# Side-chain swaps in a minibinder against a pyridoxamine 5'-phosphate oxidase family protein

The target is a pyridoxamine 5'-phosphate oxidase family protein from Chloroflexota.

Target sequence: MQTVGRIAVRDADGVYIVPLHYAFAEGAIFGHAAPGKKLRLMRLWPHVALQVDTIVSPTEWKSVLVQGAFRELTGEEEQVHARQVLVRAFEGNPLLVTAGHGHRTTLAEAIVFRIDPAEITGCAEGG

Starting binder sequence: SAESDLADAKLLLKIVKKVARSKKSPAEKKDNIKLMANHFLAHFPSPRLAGAMAELRKVLNSGISAADYVKKTLKVVRKIIKILEKQVAEENQ

Modelled complex:
Amino acid sequence: MQTVGRIAVRDADGVYIVPLHYAFAEGAIFGHAAPGKKLRLMRLWPHVALQVDTIVSPTEWKSVLVQGAFRELTGEEEQVHARQVLVRAFEGNPLLVTAGHGHRTTLAEAIVFRIDPAEITGCAEGG
Amino acid sequence: SAESDLADAKLLLKIVKKVARSKKSPAEKKDNIKLMANHFLAHFPSPRLAGAMAELRKVLNSGISAADYVKKTLKVVRKIIKILEKQVAEENQ
């Protein structure tokens, strides 16, 4: 099961790309992030892209690109639901909740959000 | 920190209450509570919590009714919150 991808967000005239731990459920992507640059940019420019891949070799790989809209989950019910979705996807590896660039975020401190897909495209090369 | 652990424990309490009030089956409620509680337990390393955490693990692994499961889980989580509130108060002196 893939739970890590790369999220691309607008950064003024450029692009900011970083890892994202995510879960695909109910036709949407659920994610969480510490307060920081990724989250600030997504709040400003909510049209984002998530790329996920499996790479065996230079000639054998699969990639999926999801383009969609970021929506921060601020309602209590939505937040509880999103946390349950993420914990279930990360079951067996609780460190994934705090994982990322060497920074620890408490479960309560993490901001939960979803990405509603507008377009999903795939590409692959067989070995 | 004790403050971060306290915030997480309070979030767990809120989640357990929400799951308990959901329209899920009794079995689903127990499964969801066990999932979320075990996840939070992995993040509470404090020696002060060892007794309460062991108590919670016993409840989560029990075969009791969903109603008793909810009741006992809430009781132990509230105990954890009280321990953490005391620790936060001590660290602020």

All structures and binding outcomes here are computed predictions, not measurements.

## 1. F40->W

The starting design is the first parent, and its F40, on helix 2, rests against target L107. As a result of F40->W, predicted affinity toward the target is lost. The variant cannot be placed reliably on the target, so its contacts are unknown. The larger indole ring may not fit the space beside that leucine.

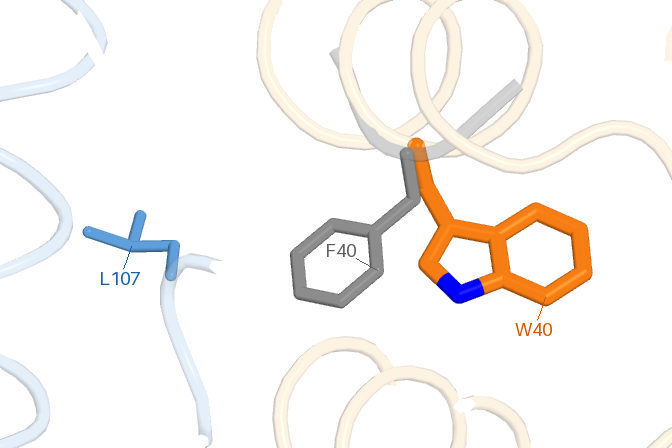
F40->W beside target L107, with the old side chain in gray, the new one in orange and the target in blue. Dashes in these pictures mark polar contacts in a single prediction; some don't hold up in repeat predictions, and the text doesn't count them.

## 2. I15->V/F40->W

Binder I15, on helix 1, touches target V80, while binder F40 meets target L107. Here I15->V/F40->W lowers predicted binding. No dependable bound structure emerges. Since the tryptophan is unfavorable by itself, the effect of shortening isoleucine to valine cannot be read from this pair.

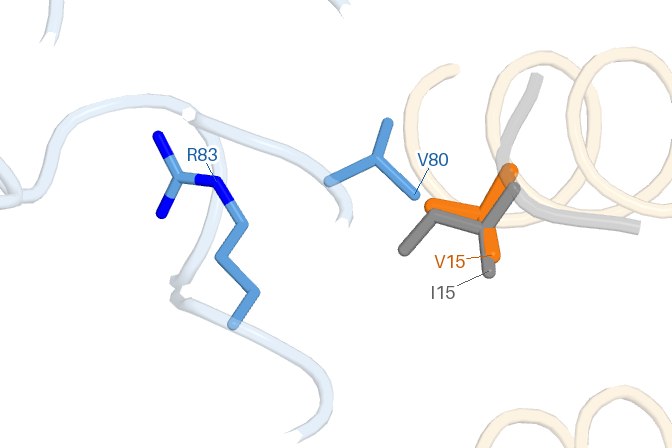
I15->V with target V80 and R83.

## 3. D8->E/M36->I

Binder D8, on helix 1, contacts target L107 and hydrogen-bonds to the backbone of target L107 and A108. Binder M36, on helix 2, lies against target Q84 and V87. The thing to know about D8->E/M36->I is that it weakens the modelled interaction.

The new contacts are uncertain. Glutamate keeps the charge but may overshoot the backbone groups, and branched isoleucine may lack methionine's flexible reach. Either swap could be responsible.

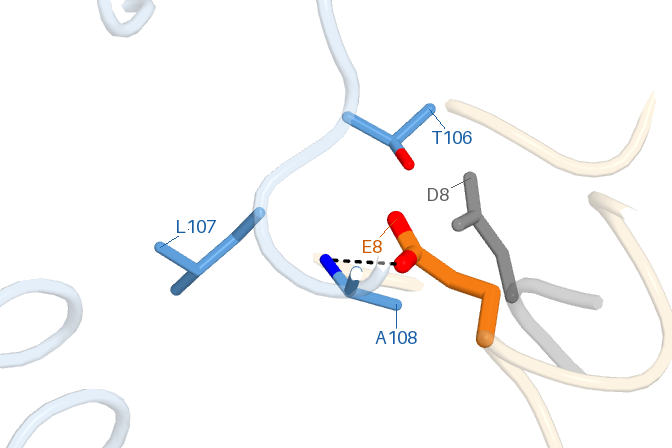
D8->E with target T106, L107 and A108.

## 4. L35->N/M36->F

On binder helix 2, L35 meets target V87, R88 and E91, and its neighbor M36 meets target Q84 and V87. In simulations of the complex, the L35->N/M36->F variant is predicted to bind less favorably than the parent. Its position on the target is unresolved. A polar amide may cover target V87 poorly, or a rigid ring may crowd it, but the pair does not separate these possibilities.

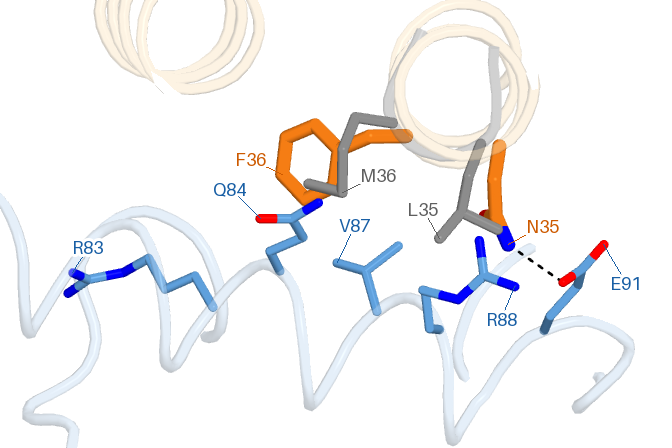
L35->N/M36->F with target R83, Q84, V87, R88 and E91.

## 5. S4->Q/F40->W

Binder S4, near the start of helix 1, touches target T106, and binder F40 touches target L107. As a result of S4->Q/F40->W, computed affinity falls. There is no trustworthy arrangement to inspect. The tryptophan could account for the loss, so this says little about glutamine.

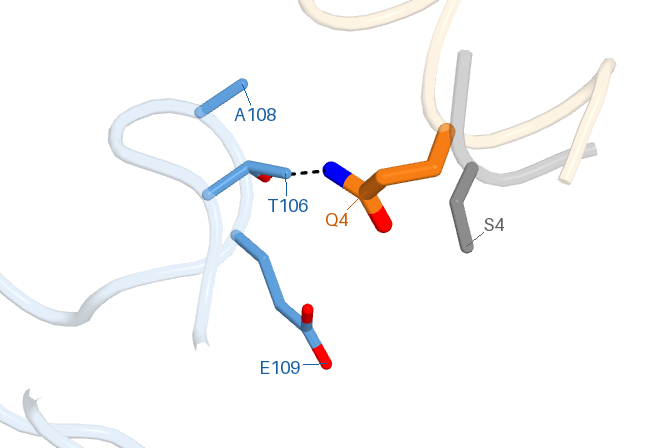
S4->Q with target T106, A108 and E109.

## 6. S4->G

This swap removes the side chain that binder S4 sets against target T106. Here S4->G raises predicted binding, and the variant becomes the parent.

Glycine only grazes target T106. Farther away, binder K18 gains a salt bridge to target E76, and binder H43 gains contact with target V97. Glycine usually costs helix stability, but less bulk at this end may let the binder settle better against the target.

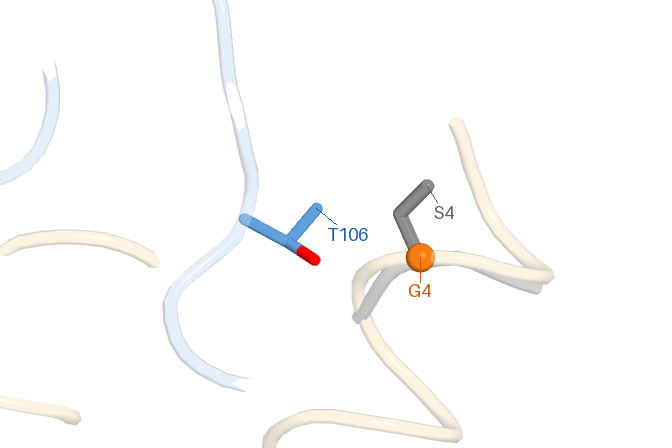
S4->G with target T106.

## 7. F40->L

In the parent, which now carries G4, the ring of F40 lies against target L107. The thing to know about F40->L is that it greatly weakens the predicted interaction. The complex is too uncertain to assign contacts. Leucine and tryptophan are both hydrophobic, yet both fare worse than phenylalanine, suggesting that this site selects for size and shape.

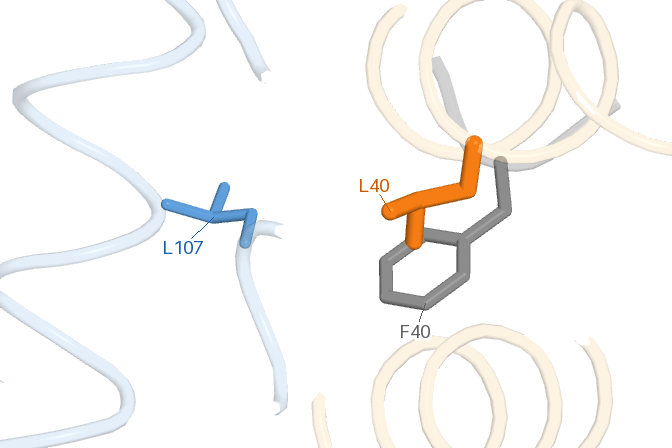
F40->L with target L107.

## 8. D8->Y

The parent's D8 sits against target T106 and L107 and hydrogen-bonds to the backbone of target L107 and A108. In simulations, the D8->Y variant is predicted to bind far less favorably than the parent. No reliable binding mode appears. A compact carboxylate can accept hydrogen bonds from neighboring backbone NH groups, an arrangement that a bulky phenol probably cannot reproduce.

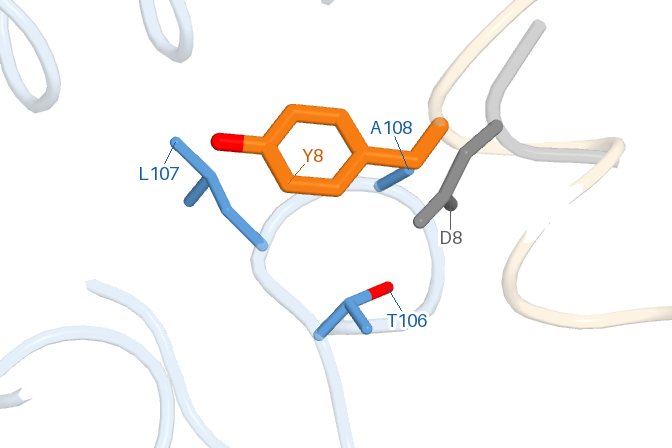
D8->Y with target T106, L107 and A108.

## 9. L11->Y

Binder L11, on helix 1, nestles against target R83 and A108. As a result of L11->Y, much predicted affinity is lost. Where the tyrosine would sit is unclear. Its long, rigid ring and polar tip may be a poor match for a space that accommodates leucine.

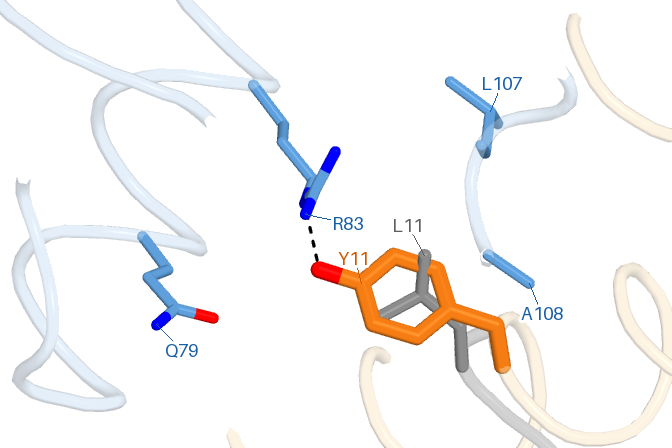
L11->Y with target Q79, R83, L107 and A108.

## 10. L11->M

The same binder leucine, touching target R83 and A108, is swapped for an unbranched residue of similar volume. Here L11->M sharply lowers computed binding. Again the bound geometry is undetermined. Taken with the tyrosine result, this suggests that leucine's compact, forked shape matters, since excess bulk alone would not explain both losses.

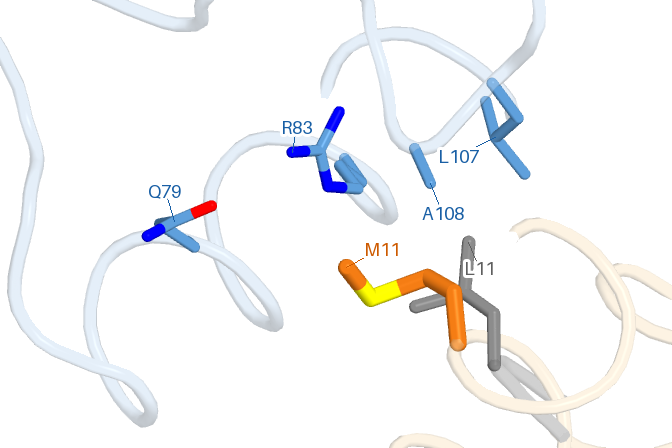
L11->M with target Q79, R83, L107 and A108.

## 11. K14->R/V19->I

On binder helix 1, K14 leans on target E76, while V19 has only marginal contact with target Q84. The thing to know about K14->R/V19->I is that it strengthens the modelled interaction. Both swaps join G4 in the parent.

Binder R14 merely brushes target E76, and binder I19 remains at the fringe of target Q84. Binder H39 and H43 both lose contact with target V97. These contacts do not explain the gain, and neither swap can be credited alone.

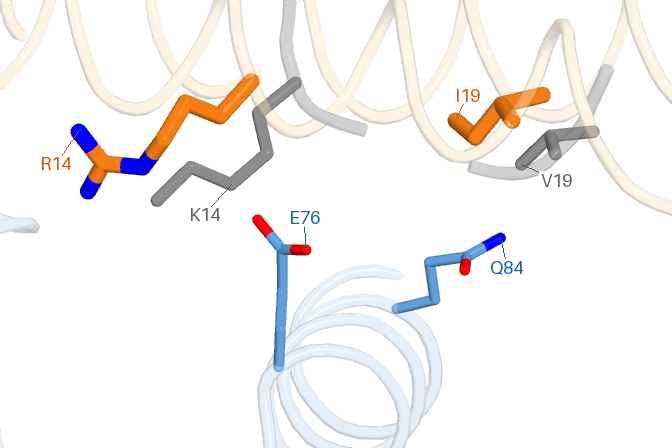
K14->R/V19->I with target E76 and Q84.

## 12. H39->W

Binder H39, on helix 2, touches target V87 and L107. In the modelled complex, the H39->W variant is predicted to bind far less favorably than the parent.

Tryptophan keeps those partners and also reaches target P94 and V97, so lost contacts are not the explanation. The larger ring may strain the fit between the proteins. Touching more of the target does not guarantee a better prediction.

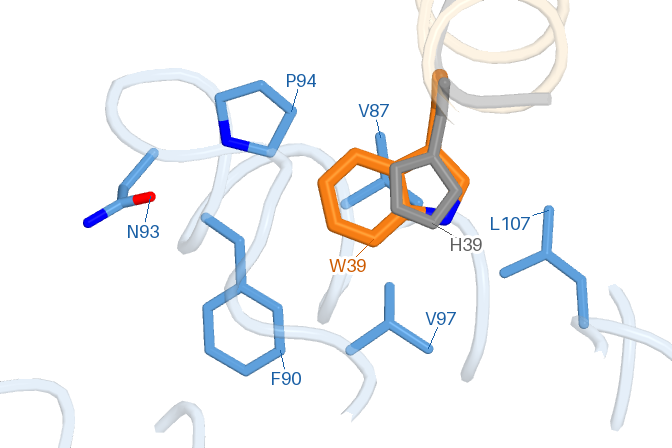
H39->W with target V87, F90, N93, P94, V97 and L107.

## 13. K18->V

Binder K18, on helix 1, forms a salt bridge with target E76 and lies along target E77 and V80. As a result of K18->V, predicted affinity is gained, and the swap is carried into the parent.

Valine cannot form the salt bridge, but it contacts target E76, E77 and V80. A short nonpolar side chain may fit well against the target valine and the carbon stems of the glutamates. Exposed salt bridges often contribute little, because water competes for the charges and a flexible lysine must be held still.

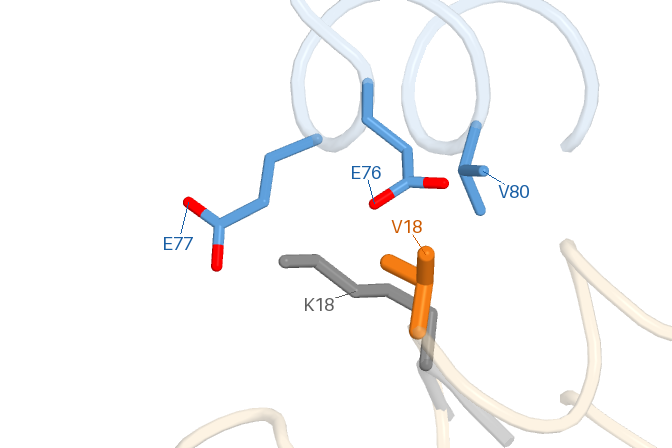
K18->V with target E76, E77 and V80.

## 14. D8->I/H39->V

Binder D8 touches target T106 and L107 and hydrogen-bonds to the backbone of target L107 and A108. Binder H39 spans target V87 and L107. Here D8->I/H39->V greatly lowers expected binding.

Isoleucine meets target R104 and L107 without those hydrogen bonds, and valine meets target V97 instead of histidine's partners. Binder A42 gains contact with target P94, but binder L11 loses target A108, and binder F40 and H43 lose target L107. The binder seems to shift away from its hold on that leucine, though either swap could drive the movement.

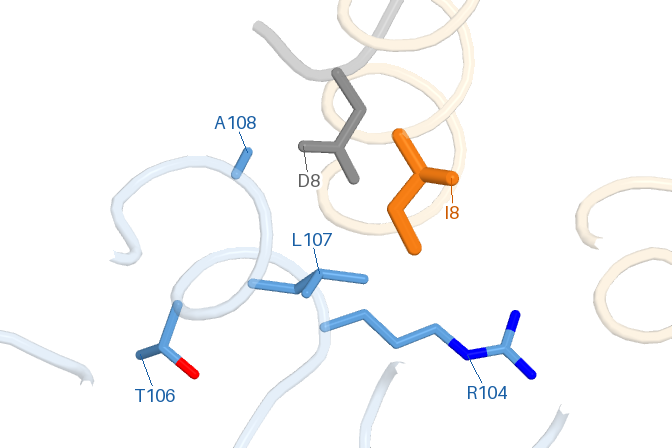
D8->I with target R104, T106, L107 and A108.

## 15. I15->F

The parent's I15 rests on target V80. The thing to know about I15->F is that it weakens the predicted interaction.

The ring reaches target Q79, V80 and R83. Binder I19 gains contact with target V80 and binder L35 with target Q84, but binder M36 loses target Q84 and V87. Extra bulk on helix 1 may therefore disturb how helix 2 sits against the same target helix.

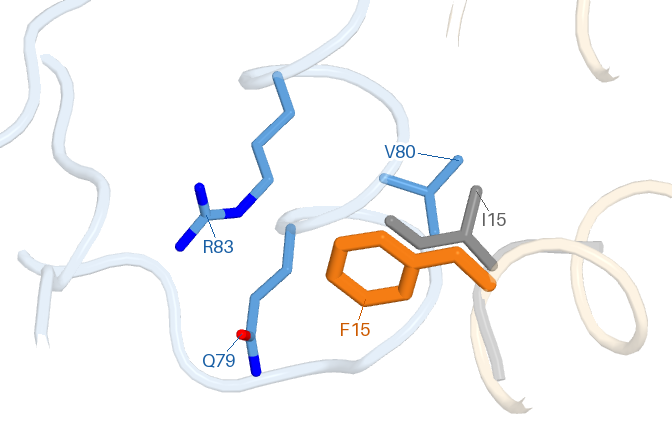
I15->F with target Q79, V80 and R83.

## 16. M36->N

The parent's M36 stretches across target R83, Q84 and V87. In simulations, the M36->N variant is predicted to bind less favorably than the parent. Asparagine retains only a glancing contact with target Q84. It is probably too short and polar to cover the surface that methionine occupies.

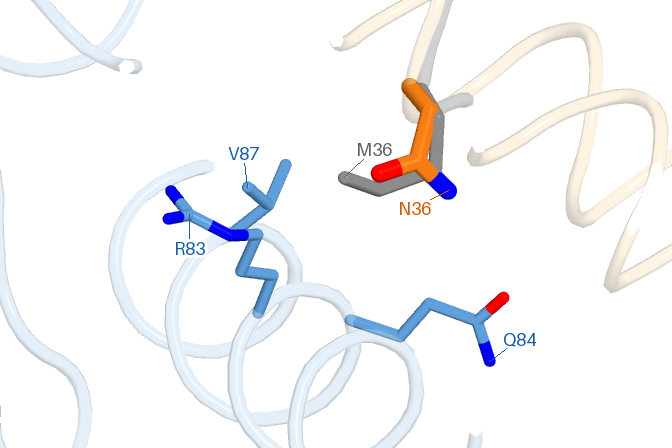
M36->N with target R83, Q84 and V87.

## The resulting design

The best design overall is variant 13, which carries S4->G/K14->R/K18->V/V19->I. It is predicted to bind far more favorably than the start, and its interface is modelled with confidence.

Final binder sequence: SAEGDLADAKLLLRIVKVIARSKKSPAEKKDNIKLMANHFLAHFPSPRLAGAMAELRKVLNSGISAADYVKKTLKVVRKIIKILEKQVAEENQ

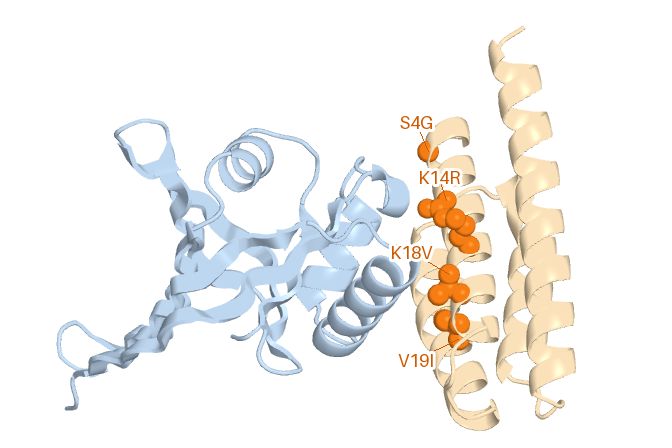
The whole final complex, with the target in pale blue, the binder in pale orange and the side chains that differ from the start as orange spheres.

## What this target wants from a binder

The predictions favor a close fit around target L107. Binder D8 hydrogen-bonds to the backbone of target L107 and A108, while binder H39, F40 and H43 gather around the leucine side chain. Aspartate at 8, histidine at 39 and phenylalanine at 40 are preferred over the alternatives tried. Nearby, binder position 11 favors leucine against target R83 and A108, where even methionine carries a large predicted cost.

Along the target helix from E76 to R88, the predictions favor nonpolar side chains of moderate size. Binder I15 and V18 cover target V80, and binder L35 and M36 cover target V87, although L35 is never swapped alone. In the final model, binder R21 forms a salt bridge with target E76 and binder N32 hydrogen-bonds to target R88, but no variant tests either. At the margins, glycine is favored at binder position 4, and binder R14 and I19 are favored as a pair.

The predictions argue against larger aromatic side chains at binder positions 8, 11, 15, 39 and 40, against leucine at 40, and against a short polar residue at 36. They also caution against judging a swap by contacts alone, since a variant can touch more target residues and fare worse, or give up a salt bridge and fare better.